How can an antibody cover exposed hydrophobic side chains while also satisfying the charges and backbone groups between them? That is the problem posed by this site of helices, strands and loops on an SDR family NAD(P)-dependent oxidoreductase from Gordonia. Every structure and binding outcome described here is computed, not measured.

The target sequence, possibly a single domain of the protein: MMIGMHTAKHSFTDTVLVVTDGSPRSRTVIDQVLRSGRNAVVAGRHTRDLVSYVDAAVHDQVWAVVCDPADPTQIEALIERAATTMGPVIMVVDPAGQLHDVHSADRHVA

The starting antibody Fv: VH: EVQLVQSGAEVKKPGASVKVSCKASGYTFTNYEIHWVRQAPGQGLEWIGGIIPRNGNTYYRRKFQGRVTMTADTSTSTVYMELSSLRSEDTAVYYCARQGGPIQNLYDPLYYWGQGTLVTVSS VL: DVQVTQSPSSLSASVGDRVTITCRSSQSLYVSGLGNALSWYLHKPGKAPQLLIYDASTRASGVPDRFSGSGSGTDFTLTISSLQPEDFATYYCLQTKNYPYTFGQGTKVEIK

A model of the two together, with the target as the first chain:
Amino acid sequence: MMIGMHTAKHSFTDTVLVVTDGSPRSRTVIDQVLRSGRNAVVAGRHTRDLVSYVDAAVHDQVWAVVCDPADPTQIEALIERAATTMGPVIMVVDPAGQLHDVHSADRHVA
Amino acid sequence: EVQLVQSGAEVKKPGASVKVSCKASGYTFTNYEIHWVRQAPGQGLEWIGGIIPRNGNTYYRRKFQGRVTMTADTSTSTVYMELSSLRSEDTAVYYCARQGGPIQNLYDPLYYWGQGTLVTVSS
Amino acid sequence: DVQVTQSPSSLSASVGDRVTITCRSSQSLYVSGLGNALSWYLHKPGKAPQLLIYDASTRASGVPDRFSGSGSGTDFTLTISSLQPEDFATYYCLQTKNYPYTFGQGTKVEIK
């Protein structure tokens, strides 16, 4: 539990967590999220799959984060952190099937 | 080139407040957390808290809860730390630091540091 | 809170000496797939702290090869293989796995 955390009130923009493998399918999903006006958290195990999102023109909508998608506790922590960093995570999308426990991730979304 | 430039030294009386600024440049301001660390004379480094500039959310160490306020201004790429009800033990050099390098994870180090701001609280 | 304890609190050494500083955490700092959430910093009076090592063993950009880090879980070591005049400073470890982030108390490396 983080003592002393303050949550500022902002206009809320919904966030989608996309677990990427760097594939064209994953990139298409991320593009669709961004075109819908939502924020994207792009999570992946390998930095090479994330670097294109660090300097992109849409950098205000995208947070690229290295994590181990096979570790449910990291996915839970990321969803919680994304909610405080970007906005409520309303959906987790896993185009390549990297999550070991999709139902657990779904239970942590807003 | 990532830079964090802090405001100048301050001299304050006990009971006053101080507000230190940290202006960021050379990177996408809203993508990285800024944390504050201080060092009192003869003491080690002490983490105070951090701020998420995109939405203004903050994390404070318990001992500072109620006395510290961190804010961010995305239009000027500047974070502020205000410490109120100052005591002599608050005399310290205060540093801002950016968490993370170009590719982040949730556990990154404090990668880039400001030059420090001396705050002196004299009785 | 995660407690982080450094040893020794201070040491005296000569240029060219091998210096070893340890950092022990009350909880494991290992993060599956990512490594250890422990970093080492050098701090001189009047200057900003400088990141030396992150992820327990990865040297930050521009840091000389004489600095190395090792360890995992709860026990970590910073080694300076051949101490240089500019290395006389205070060294800190920092854990960033759990809030609040906590520094070790510091190790002052002094000229003998």
């Amino acid at each position: 539990m983080m003592i002393g955390m303050h949550t500022a009130k902002h206009s809320f923009t919904d966030t989608v967590l996309v677990v990427t493998d760097g594939s064209p399918r994953s990139r298409t999903v991320i593009d669709q999220v961004l075109r819908s006006g939502r924020n994207a958290v792009v999570a992946g195990r390998h930095t090479r799959d994330l670097v294109s999102y660090v300097d992109a023109a849409v950098h205000d909508q995208v947070w690229a984060v290295v994590c181990d998608p096979a570790d449910p506790t990291q996915i839970e922590a990321l969803i919680e952190r994304a909610a405080t960093t970007m906005g409520p995570v309303i959906m987790v999308v896993d185009p390549a099937g990297q999550l070991h426990d999709v139902h657990s991730a779904d239970r942590h979304v807003a | 080139e990532v830079q964090l430039v802090q405001s100048g030294a301050e001299v304050k009386k006990p009971g006053a407040s101080v507000k230190v600024s940290c202006k960021a440049s050379g990177y996408t301001f809203t993508n990285y957390e800024i944390h504050w660390v201080r060092q009192a004379p003869g003491q080690g480094l002490e983490w105070i808290g951090g701020i998420i500039p995109r939405n203004g959310n903050t994390y404070y160490r318990r001992k500072f809860q109620g006395r510290v306020t961190m804010t961010a201004d995305t239009s000027t790429s500047t974070v502020y730390m205000e410490l109120s009800s100052l005591r002599s033990e608050d005399t310290a050099v205060y540093y801002c630091a950016r968490q993370g390098g170009p590719i982040q994870n949730l556990y990154d180090p404090l990668y880039y540091w400001g030059q420090g701001t001396l705050v002196t609280v004299s009785s | 809170d995660v407690q982080v304890t450094q040893s020794p609190s201070s040491l005296s050494a000569s240029v060219g000496d091998r210096v070893t500083i340890t950092c022990r955490s009350s909880q494991s700092l290992y993060v599956s797939g990512l490594g250890n959430a422990l970093s080492w910093y050098l701090h001189k009076p009047g200057k900003a702290p400088q990141l030396l090592i992150y992820d327990a063993s990865t040297r930050a950009s521009g840091v000389p090869d004489r600095f190395s880090g090792s360890g995992s879980g709860t026990d970590f070591t910073l080694t300076i293989s051949s101490l240089q005049p500019e290395d006389f400073a205070t060294y800190y470890c920092l854990q960033t796995k759990n809030y609040p982030y906590t520094f070790g108390q510091g190790t002052k490396v002094e000229i003998k």

Antibody residues carry H: or L: for the heavy or light chain, and target residues have no prefix. Numbering is sequential along each chain.

What happens to the starting design with H:p.Tyr59Leu + H:p.Leu106Ile + L:p.Leu34Asp? It ranks worse. Originally, H:Tyr59 touches Met2, H:Leu106 in CDR-H3 nestles among Trp63, Ala77, Leu78 and Arg81, and L:Leu34 in CDR-L1 covers Val66, Cys67 and Gln74. The variant cannot be placed reliably on the target. Putting a charge against Val66 may be costly, but this round cannot separate the three changes.

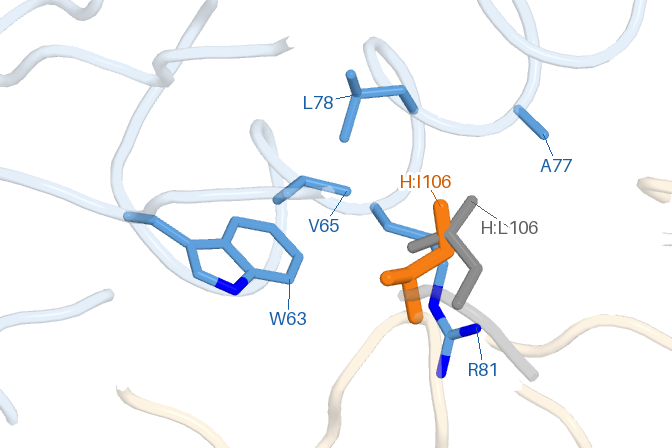
H:p.Leu106Ile is shown with the old side chain gray, the new one orange, and target residues including Trp63, Leu78 and Arg81 blue. Dashes in these pictures mark polar contacts in a single prediction; only those that persist from model to model count as bonds in the text.

How does H:p.Thr28Gln + H:p.Asn55Lys + H:p.Asn105Trp fare? The combination is computed to be unfavorable. In the start, H:Thr28 meets His59, H:Asn55 in CDR-H2 hydrogen-bonds to the Thr84 backbone, and H:Asn105 rests on Val66. Lysine could overshoot that backbone and tryptophan could crowd the strand, although no dependable pose is available to check either idea.

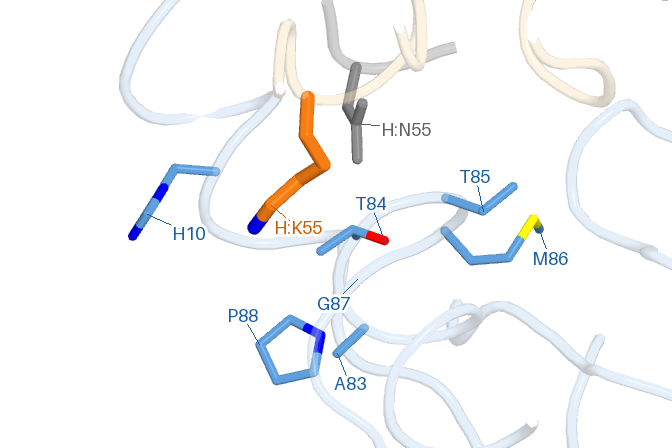
H:p.Asn55Lys is shown near Thr84, Thr85 and Met86.

What about H:p.Asn55Asp + H:p.Leu106Tyr + L:p.Ser32Thr? This ranks worse than the start, and its placement is uncertain. Aspartate lacks the hydrogen-bond donor that asparagine can offer Thr84, and tyrosine needs more room than leucine. Threonine adds a branch where L:Ser32 hydrogen-bonds to Asp68 and, through its backbone, to Gln74. Any of these could contribute.

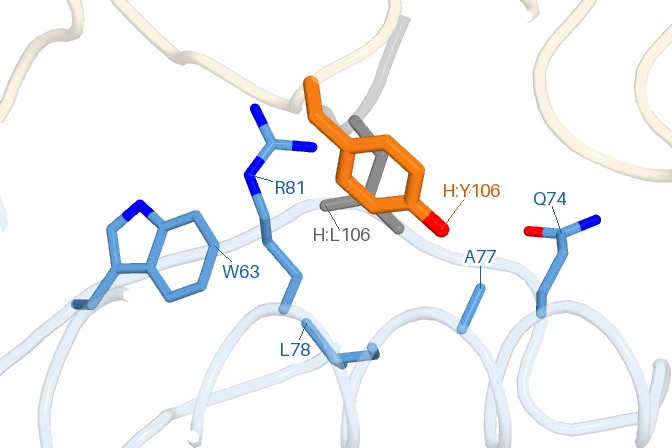
H:p.Leu106Tyr is laid onto the earlier design's pose beside Trp63, Ala77, Leu78 and Arg81.

What does L:p.Ser32Arg do alone? The ranking is essentially unchanged, so serine stays. Arginine turns the hydrogen bond with Asp68 into a salt bridge, reaches Asp71 and keeps the backbone bond to Gln74, while the pose shifts. The cost of ordering and desolvating a long, charged side chain may cancel the added attraction.

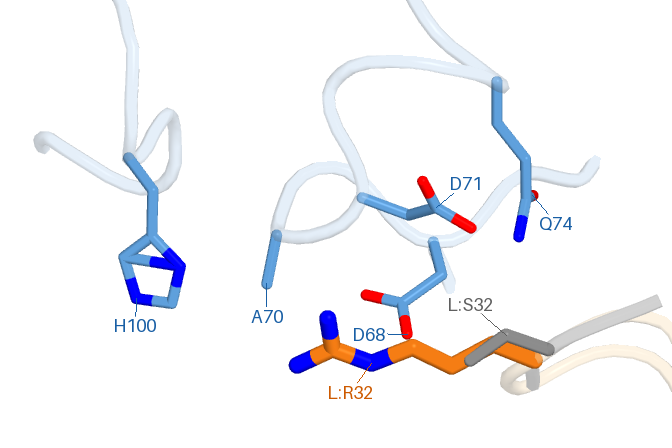
L:p.Ser32Arg appears with Asp68, Asp71 and Gln74.

How does the start respond to H:p.Leu106Phe? The change is computed to be unfavorable. Leucine's fit against Trp63, Ala77, Leu78 and Arg81 gives way to a complex that cannot be modelled with confidence. Both side chains are hydrophobic, which suggests that shape matters: a rigid ring may not fit where a smaller, branched chain does.

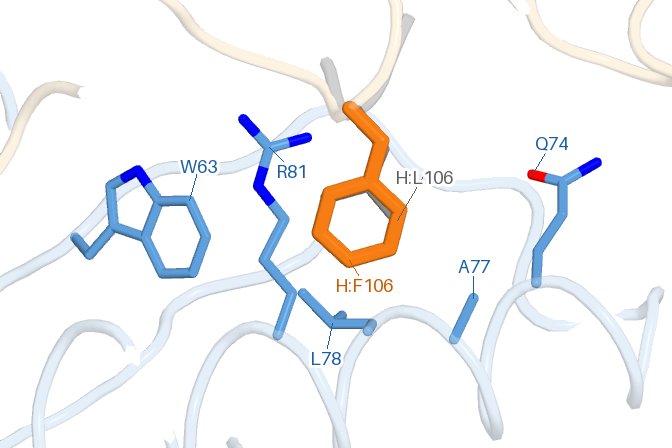
H:p.Leu106Phe is drawn among Trp63, Ala77, Leu78 and Arg81.

Where does H:p.Thr28Gln + H:p.Thr30Lys + H:p.Asn55Ser land? It ranks far better and becomes the best design so far. In CDR-H1, H:Lys30 forms a salt bridge with Asp60, which threonine only grazed, and H:Gln28 trades the His59 contact for a hydrogen bond to the Ala56 backbone. H:Ser55 preserves the bond to the Thr84 backbone and also packs against that residue.

Elsewhere, H:Arg54 gains a salt bridge to Asp60, H:Asn57 settles against Thr84, and H:Gln104 hydrogen-bonds to Trp63. Positive charge around Asp60 is a plausible explanation, but no single change can take the credit.

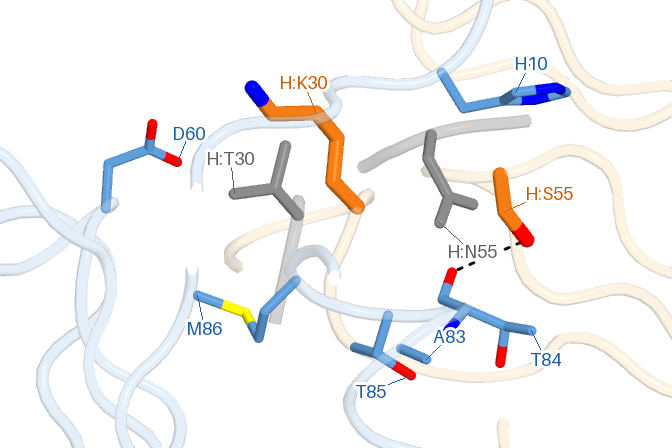
H:p.Asn55Ser and H:p.Thr30Lys are shown with Asp60, Thr84 and Thr85.

What follows from adding H:p.Asn57His + L:p.Val31Ile + L:p.Leu34Trp? The result ranks far worse and is dropped. Beforehand, H:Asn57 lies against Thr84, L:Val31 against Gln74, and L:Leu34 against Val66 and Cys67. Each replacement is larger, so crowding is possible, though the new arrangement is too uncertain to show it.

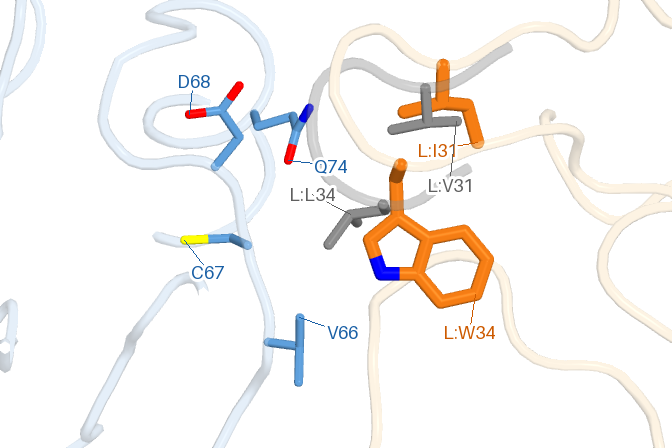
L:p.Leu34Trp and L:p.Val31Ile appear beside Val66, Cys67 and Gln74.

How does H:p.Ser55Ala + H:p.Gly56Lys + H:p.Tyr107Leu compare? It is computed to be strongly unfavorable, with no trustworthy pose. Alanine removes the hydroxyl that serine can offer the Thr84 backbone. H:Gly56 and H:Tyr107 only brush His10 and Gln74, respectively, so any effect of replacing them may come through loop shape.

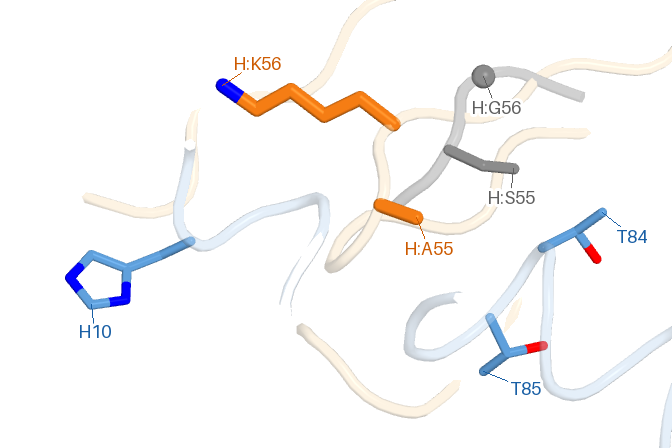
H:p.Ser55Ala and H:p.Gly56Lys are drawn with His10, Thr84 and Thr85.

And H:p.Arg54Tyr + H:p.Gln104Met + H:p.Tyr107Asn? Against the best design so far, this ranks far worse. H:Arg54 pairs with Asp60, hydrogen-bonds to the Asp60 and Thr85 backbones and leans on Met86, while H:Gln104 bonds to Trp63. Tyrosine cannot supply the charge, nor methionine the amide. Those losses may matter, but the variant has no reliable placement and also alters H:Tyr107.

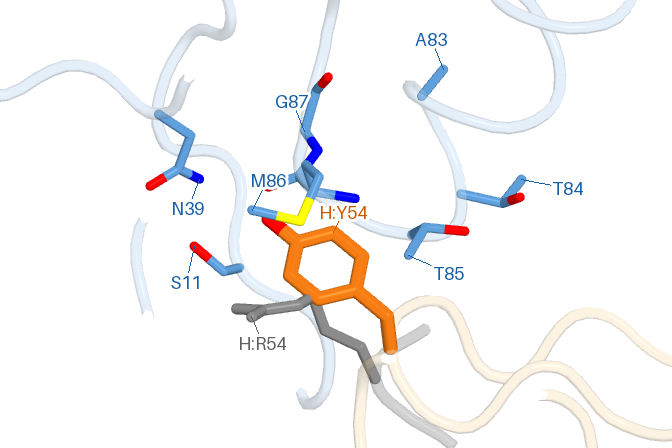
H:p.Arg54Tyr is laid onto the earlier design's pose near Asn39, Thr85 and Met86.

What is the effect of H:p.Leu106Arg? It is computed to be strongly unfavorable. Leucine sits against Ala77, Leu78 and Arg81, whereas the arginine variant finds no convincing pose. A likely difficulty is fitting a longer, positive side chain into a largely hydrophobic recess beside the positive Arg81.

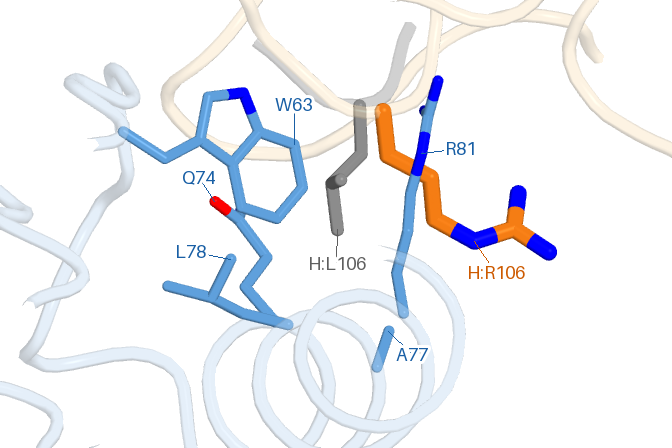
H:p.Leu106Arg is shown among Trp63, Ala77, Leu78 and Arg81.

What comes of H:p.Gln99Gly, at the base of CDR-H3? The design ranks better, and glycine is carried forward. Neither residue makes lasting contact with the target, although H:Glu33 gains packing against Arg81. Removing the side chain may let neighboring residues settle, but direct contacts do not explain the result.

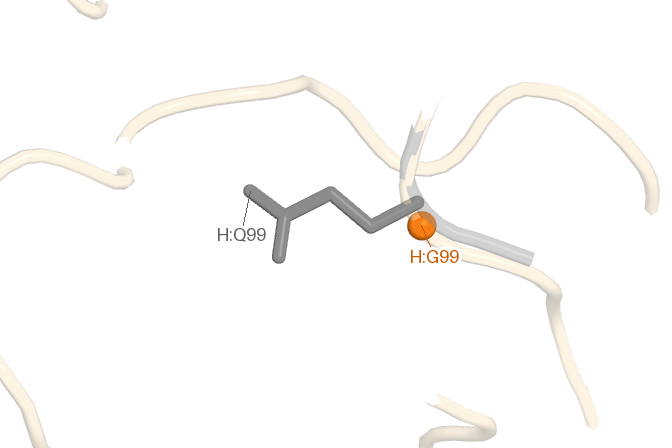
H:p.Gln99Gly is shown with no target residue close enough to draw.

How does this design take H:p.Ser55Asn + L:p.Leu34Gly + L:p.Tyr99Phe? It ranks far worse, so none of these changes is kept in this round. Asparagine returns where serine bonds to Thr84, glycine removes the side chain covering Val66 and Cys67, and L:Tyr99, at the fringe of Arg81, loses its hydroxyl. Lost hydrophobic cover is one possible cause, but the new contacts cannot be assigned.

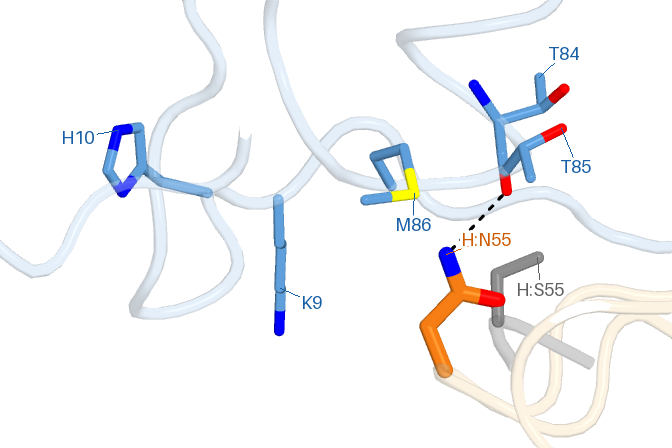
H:p.Ser55Asn appears near His10, Thr84 and Thr85.

What happens with H:p.Phe29Tyr + H:p.Asn31Pro + L:p.Tyr99Phe? The set is computed to be favorable and is retained. H:Pro31 packs against Trp63, where asparagine only skimmed His59, Val62 and Trp63. H:Tyr29 gains a faint contact with Asp60, and L:Phe99 remains marginal to Arg81. H:Arg54 adds a hydrogen bond to the Met86 backbone, while H:Glu33 and H:Ile52 lose packing against Arg81.

Proline may stiffen CDR-H1 while offering the indole a nonpolar surface, though its contribution is not isolated. The same light-chain change appeared in the previous round, a reminder that a combined result says little about each member.

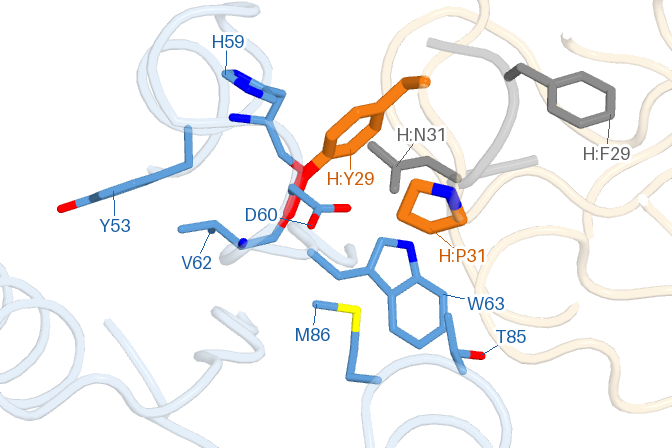
H:p.Asn31Pro and H:p.Phe29Tyr are drawn with His59, Asp60, Val62 and Trp63.

Where does L:p.Leu34Phe leave the design? It ranks far worse, and leucine stays. Leucine rests on Val66, but phenylalanine holds no steady contact, and the salt bridge between H:Arg54 and Asp60 disappears too. A poor local fit may therefore disturb the other chain's contacts.

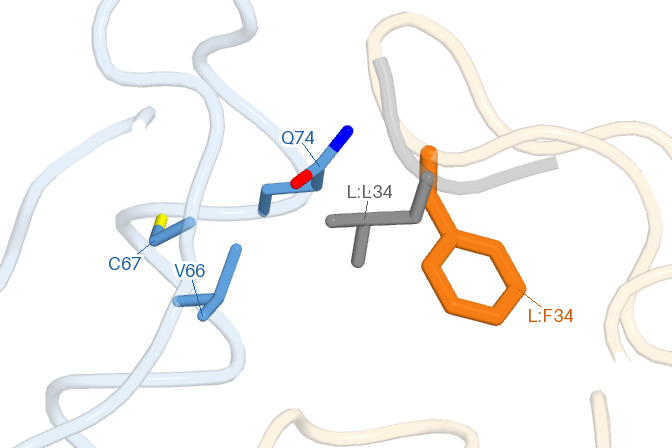
L:p.Leu34Phe is shown beside Val66, Cys67 and Gln74.

The best design overall carries H:p.Thr28Gln + H:p.Phe29Tyr + H:p.Thr30Lys + H:p.Asn31Pro + H:p.Asn55Ser + H:p.Gln99Gly + L:p.Tyr99Phe. It ranks far better than the start, and its interface is predicted with confidence.

Its sequence: VH: EVQLVQSGAEVKKPGASVKVSCKASGYQYKPYEIHWVRQAPGQGLEWIGGIIPRSGNTYYRRKFQGRVTMTADTSTSTVYMELSSLRSEDTAVYYCARGGGPIQNLYDPLYYWGQGTLVTVSS VL: DVQVTQSPSSLSASVGDRVTITCRSSQSLYVSGLGNALSWYLHKPGKAPQLLIYDASTRASGVPDRFSGSGSGTDFTLTISSLQPEDFATYYCLQTKNFPYTFGQGTKVEIK

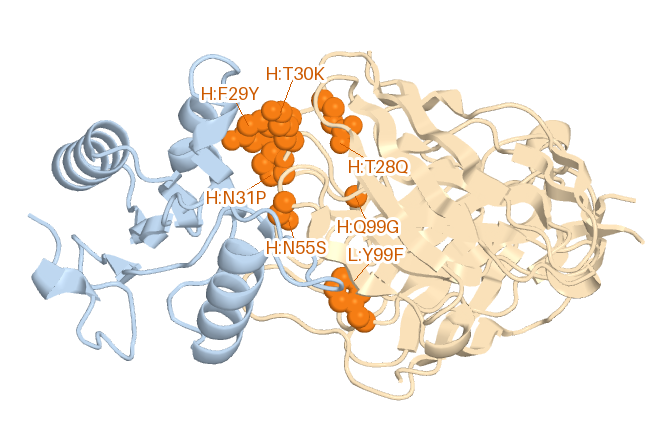
The whole final complex is shown with the target pale blue, the binder pale orange, and side chains that differ from the start as orange spheres.

Against this target, the predictions favor an aliphatic core: H:Ile103 against Thr47, Leu50, Val51 and Val54, H:Leu106 against Ala77, Leu78 and Arg81, and L:Leu34 against Val66. H:Gln104 pairs its backbone with that of Val66 and joins H:Pro31 at Trp63.

Around this core, they favor complementary charges, with H:Lys30 and H:Arg54 facing Asp60 and H:Glu33 facing Arg81. Small hydrogen-bonding side chains suffice at H:Ser55, by the Thr84 backbone, and L:Ser32, by Asp68, while H:Gly99 is preferred to glutamine behind the interface. The clearest things to avoid, each tested alone, are phenylalanine in place of either H:Leu106 or L:Leu34, and arginine in place of H:Leu106.